Engineer: The target is an extradiol dioxygenase from Rhodobacterales: MKATAEVKQALHAVALVVPDYDAAIAFYCGQLGWHLAEDIDQGHKRWVRILPPGATQGSLILAQASGPEQSAAIGNQFGGRVGLFLTTDDFARDHARMLAQGVHFEEAPRSEPYGTVAVWQDPFGNRWDLLEFTSA

The starting design is a 64-residue minibinder: GSSRSSAVKARLKKIAKYFKRYLKNLRRMMKRNGSYGRRFRKILKRFIKAFKRFIKRHYKILKQ

Structure prediction before any mutation:
Amino acid sequence: MKATAEVKQALHAVALVVPDYDAAIAFYCGQLGWHLAEDIDQGHKRWVRILPPGATQGSLILAQASGPEQSAAIGNQFGGRVGLFLTTDDFARDHARMLAQGVHFEEAPRSEPYGTVAVWQDPFGNRWDLLEFTSA
Amino acid sequence: GSSRSSAVKARLKKIAKYFKRYLKNLRRMMKRNGSYGRRFRKILKRFIKAFKRFIKRHYKILKQ
Repeated sequence: MKATAEVKQALHAVALVVPDYDAAIAFYCGQLGWHLAEDIDQGHKRWVRILPPGATQGSLILAQASGPEQSAAIGNQFGGRVGLFLTTDDFARDHARMLAQGVHFEEAPRSEPYGTVAVWQDPFGNRWDLLEFTSA
Repeated sequence: GSSRSSAVKARLKKIAKYFKRYLKNLRRMMKRNGSYGRRFRKILKRFIKAFKRFIKRHYKILKQ
């Protein structure tokens, strides 16, 4: 039987190397309100997946660094560039909430042809855009 | 080689500096109001534990 389905793919998750599972959960879930979708003890490691508020796809898998070389990658997975992009349906609301939580923004919000954007950092030095695209 | 080892050490020191900066920020947020401060107190405790674990794991490299 052939289903009448279009080809469907999605980026399920990206691994984010962090110094400590619980510190990362405390920031993303506790301060930013992300959803802790999975936290499964697998004995030798944990499977930890977190999702932005309201998201059904585009999660992070938290990968706790093992050893000094993996630890050196913390905050540097993307060569120091902005490598992560968090979209929002209301930039002003979420920017204000993140500031109230003490999130470090590198800049004041910018208006660009594609939308409103500002670079922020998580506690580990990972650089993110907070981004609201213009309406299509 | 020694340049790779030096780069790893520099990165670990920078990460420790990020932890310290973040802990300072959490302490500041804790002082601002009562119920808000209680939430940041719980988060602060988790980050202090994480920082101590990080330092312990990398003590020899960070000490050099």

Where does it sit?

Analyst: Its two helices cover target residues around P19–Q31, P68–N76, A100–G102 and P123–G125, a mix of helices and loops with a little strand. Every structure and binding verdict here is computed, not measured.

Engineer: Each round mutates the baseline, our best design so far. What does F19V+F54V do?

Analyst: It is predicted to destabilize the complex greatly, and no reliable pose emerges. Binder F19, in helix 1, rests on target P19, while F54, in helix 2, only grazes target P19 and S71. Shrinking both rings may leave this patch underfilled.

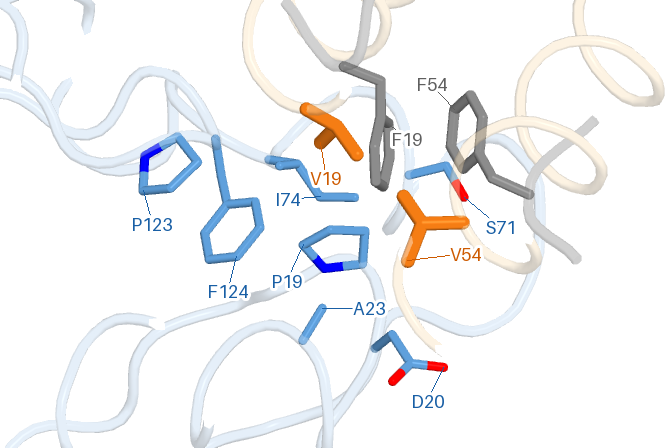
F19V and F54V near target P19, S71 and F124, with old side chains gray, new ones orange and target residues blue. Dashes in these pictures mark polar contacts in a single prediction; only those that persist from model to model count as bonds in the text.

Engineer: And L12I+I43F?

Analyst: That pair is computed to be very unfavorable. Position 12 still meets target S71, and position 43 target A26 and Q31. Elsewhere, binder F40 loses target Q101, and H58 loses packing on target P68 and S71, suggesting a shifted fit.

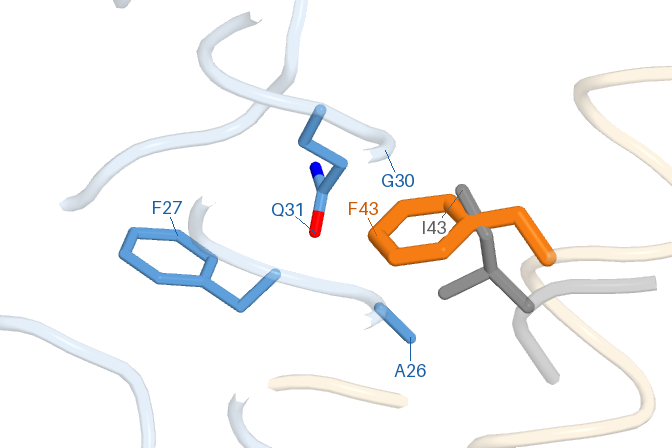
I43F beside target A26, G30 and Q31.

Engineer: What about R11T+Y22V?

Analyst: The prediction is strong destabilization, with no dependable pose. Binder R11 hydrogen-bonds to the target backbone at A72 and I74. Y22 lies against target F27 and P123 and hydrogen-bonds to Q31. The short replacements probably cannot span those distances.

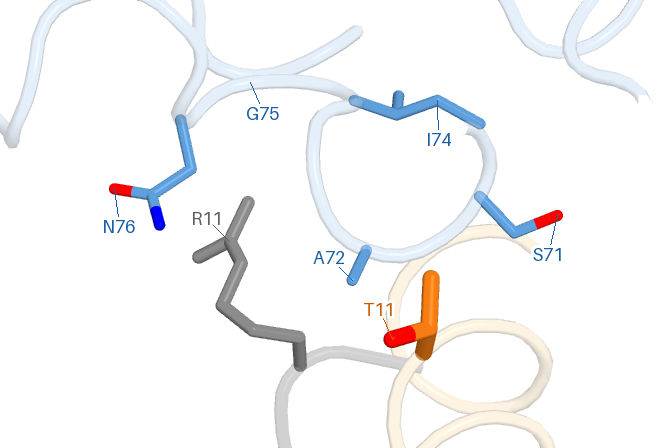
R11T near target A72, I74 and N76.

Engineer: How does Y18R+I43F fare?

Analyst: It is predicted to stabilize the complex and becomes the baseline. R18 keeps the tyrosine's contacts with target F124 and G125 and adds P123, plausibly through its long, flexible chain. F43 covers target G30 and Q31 instead of A26 and Q31; glycine leaves room for a ring. The gain comes despite binder R11 losing its backbone bonds, and neither mutation can take sole credit.

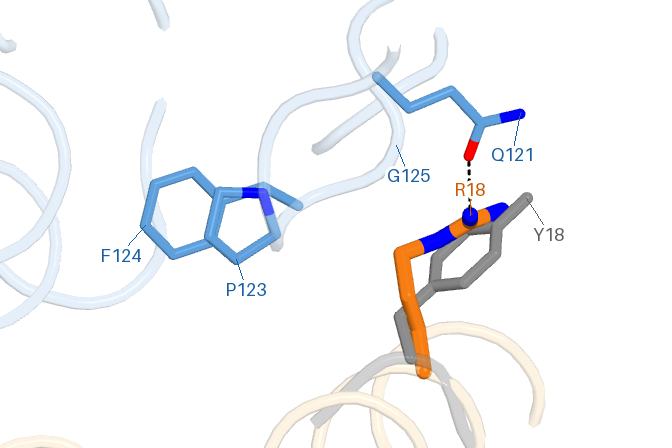
Y18R against target P123, F124 and G125.

Engineer: On that baseline, Y22Q+H58N?

Analyst: Together they are computed to be highly unfavorable. Binder Q22 retains target P123 but lacks the tyrosine's hydrogen bond to Q31. N58 only brushes target P68 and S71, where histidine packs on both and bonds to S71. Polarity alone apparently cannot replace these rings.

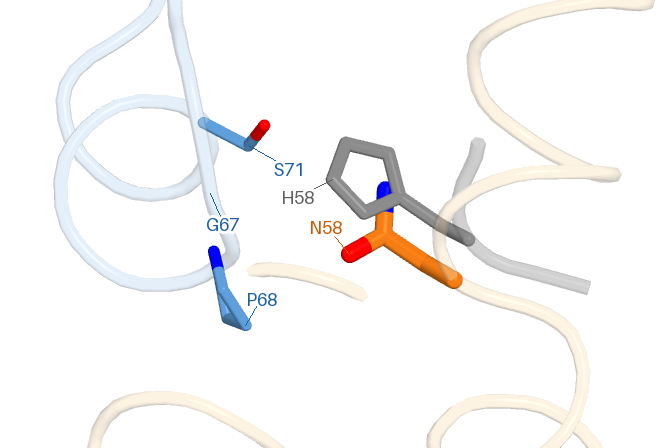
H58N beside target P68 and S71.

Engineer: What happens with F19Y+M29L?

Analyst: A large destabilization is predicted. Binder Y19 keeps target P19 and adds F124, whereas L29 merely skims target A100–G102, losing methionine's packing on G102. Leucine's shorter reach or a poorly accommodated tyrosine hydroxyl could be responsible.

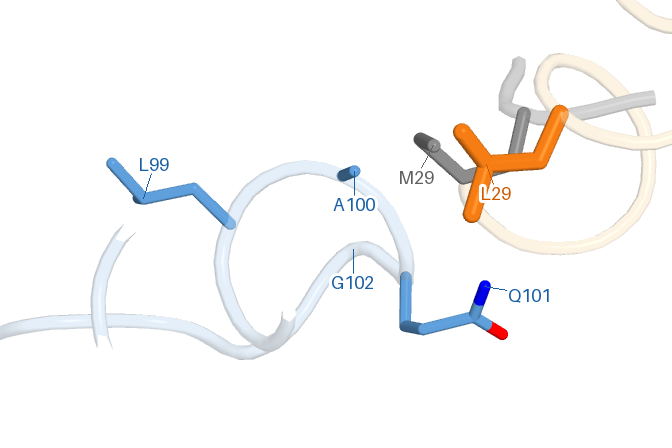
M29L near target A100, Q101 and G102.

Engineer: And I15N+A50Y?

Analyst: This is computed to be strongly unfavorable. Binder N15 trades nonpolar packing on target I74 for backbone hydrogen bonds to S71 and I74, which may not repay the cost of shedding water. Bulky Y50 meets target D22 and A23 instead of D20, and binder F47 loses target F124.

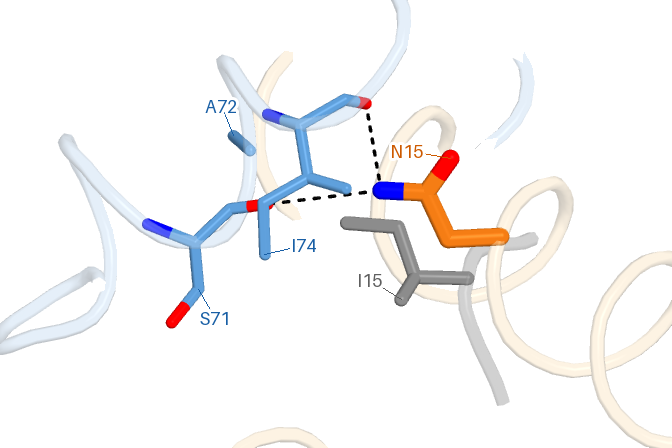
I15N beside target S71, A72 and I74.

Engineer: What does F19I+R39G give?

Analyst: It is predicted to destabilize the complex severely. Binder I19 touches target F124 instead of P19, and G39 loses the baseline arginine's hydrogen bond to the target's G30 backbone. Glycine may also loosen helix 2.

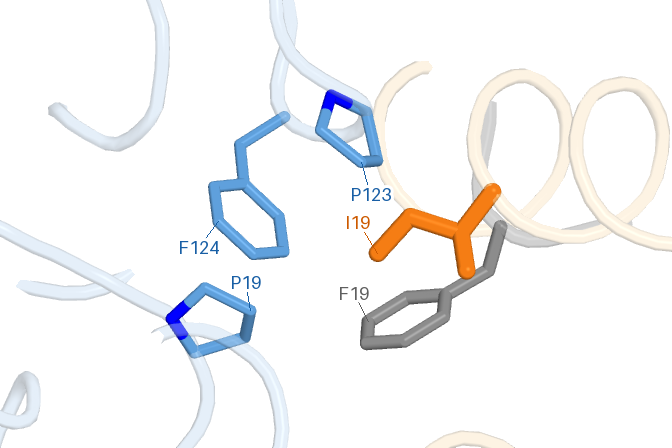
F19I near target P19, P123 and F124.

Engineer: How about F40R+I61M?

Analyst: The computed effect is very unfavorable, and the pose becomes uncertain. In the baseline, binder F40 leans on target Q101 and I61 on target P68. Flexible replacements, one charged, may support those edges less well.

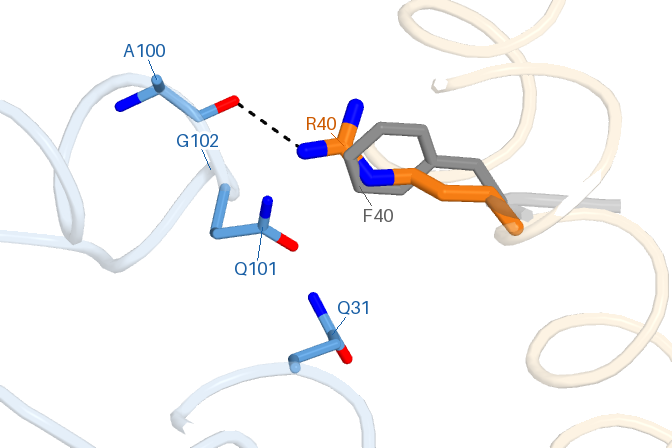
F40R near target Q31, Q101 and G102.

Engineer: And V8P+F43T?

Analyst: Major destabilization is predicted, again without a trustworthy pose. Binder V8 sits against target P68 and A72, and proline could distort helix 1 there. Threonine also removes the ring covering target G30 and Q31.

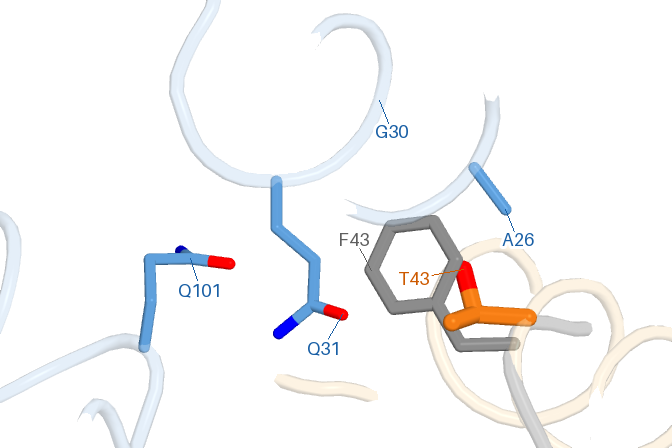
F43T near target A26, G30 and Q31.

Engineer: What comes of F47W+R57G?

Analyst: They are computed to be markedly unfavorable. Binder F47 nestles among target A23, F27, P123 and F124; tryptophan loses F27, perhaps fitting this hydrophobic patch poorly. G57 gives up arginine's hydrogen bond to the target's P19 backbone.

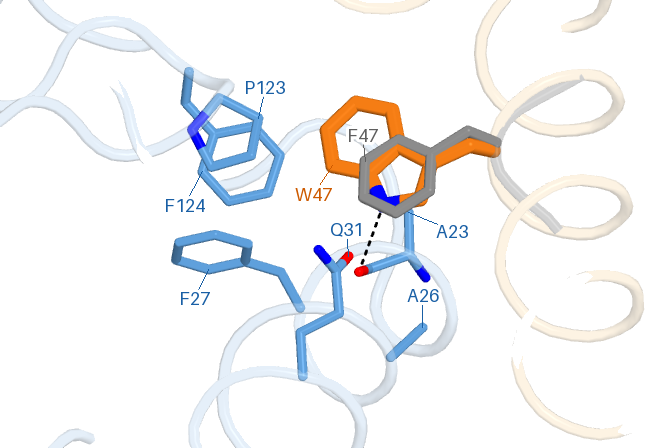
F47W among target A23, F27, P123 and F124.

Engineer: And R39V+F47Y?

Analyst: The complex is predicted to be greatly destabilized. Binder V39 loses the bond to target G30. Y47 hydrogen-bonds to target Q31 and the F27 backbone but leaves P123 and F124, so its hydroxyl may draw the ring off its nonpolar seat.

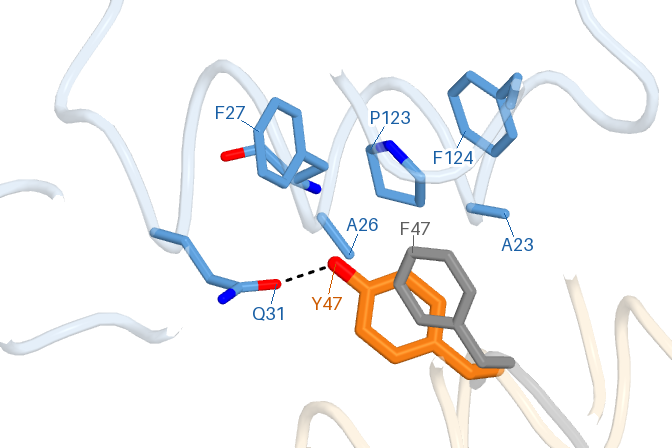
F47Y near target F27, Q31, P123 and F124.

Engineer: What about F43D+R46Y?

Analyst: This pair is computed to be unfavorable, though less drastically. Binder D43 touches target A26 and Q31 but leaves G30, while Y46 keeps target A26 and adds D22. Placing a carboxylate against a largely nonpolar helix face may be costly.

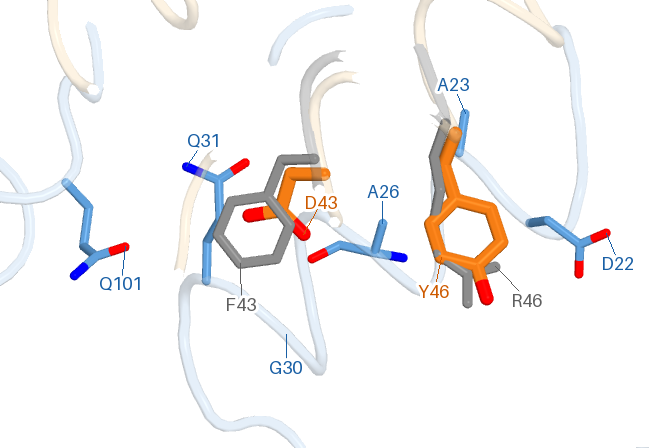
F43D and R46Y along target D22, A26, G30 and Q31.

Engineer: How does L12I+R39A do?

Analyst: It is predicted to destabilize the complex substantially. Binder I12 adds target P68 to S71, and R11 regains its backbone bonds, but A39 cannot bond to target G30. Binder N25, F40 and R46 also lose contacts. Both L12I pairs fare badly, though neither isolates that mutation.

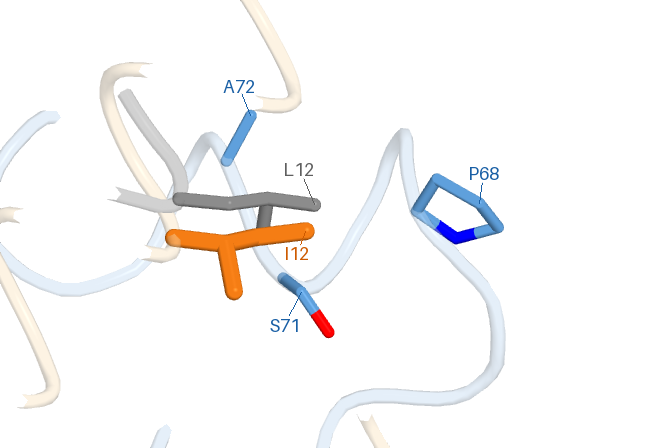
L12I beside target P68, S71 and A72.

Engineer: And N25L+R46T?

Analyst: That is computed to be favorable and becomes the baseline. Binder L25 packs against target G102, replacing a backbone hydrogen bond. Compact T46 touches target D22 as well as A26. Binder R53 gains a salt bridge to target D22, possibly given room by the shorter neighbor, and R11 recovers its bonds to the target's A72 and I74 backbone. The two mutations' shares cannot be separated.

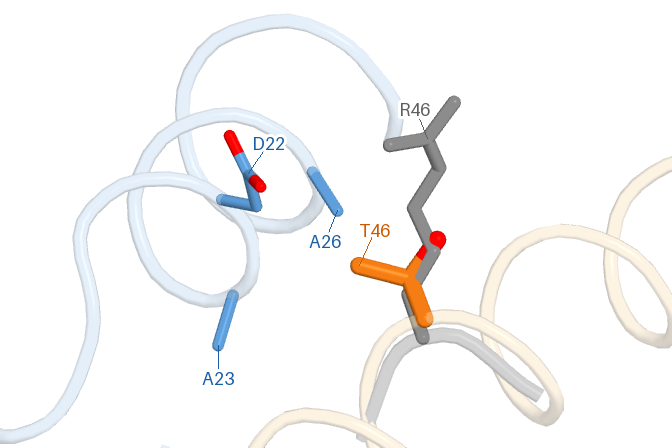
R46T beside target D22, A23 and A26.

Engineer: What does Y22M+A50G do from there?

Analyst: A large loss of complex stability is predicted. Binder M22 keeps target P123 but cannot reproduce the hydrogen bond to Q31. G50 scarcely reaches target D20, where alanine packs, and may weaken the helix.

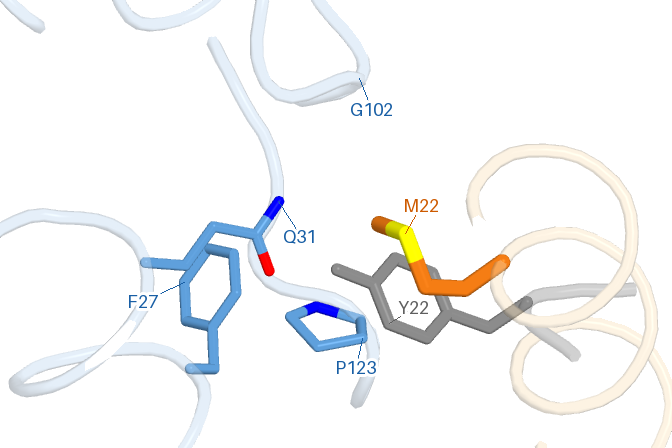
Y22M near target F27, Q31 and P123.

Engineer: Which design is best overall?

Analyst: The one carrying Y18R+N25L+I43F+R46T, predicted to form a far more stable complex than the start, with a confidently modelled interface: GSSRSSAVKARLKKIAKRFKRYLKLLRRMMKRNGSYGRRFRKFLKTFIKAFKRFIKRHYKILKQ

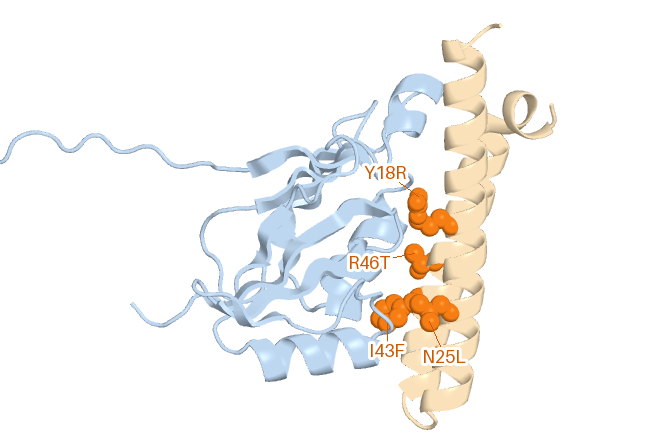
The final complex, with the target pale blue, the binder pale orange and the side chains that differ from the start as orange spheres.

Engineer: So what does this target want from a binder?

Analyst: The predictions favor a ring-rich center: binder F47 on target A23, P123 and F124, F19 and F54 on target P19, and Y22 bonding to target Q31. Around it, they favor R18 along target P123–G125, F43 over G30, L25 against G102, and small side chains, T46 and A50, near target D22 and D20.

Binder V8, L12, I15, H58 and I61 cover the target's P68–I74 stretch, while M29 and F40 meet target Q101. Binder R11, R39 and R57 reach target backbone, and R53 pairs with target D20 and D22.

Because mutations come in pairs, individual preferences remain inferences. Still, the predictions argue against shrinking or altering the central rings, removing backbone-bonding arginines, putting glycine or proline in the helices, and trading hydrophobic packing for hydrogen bonds.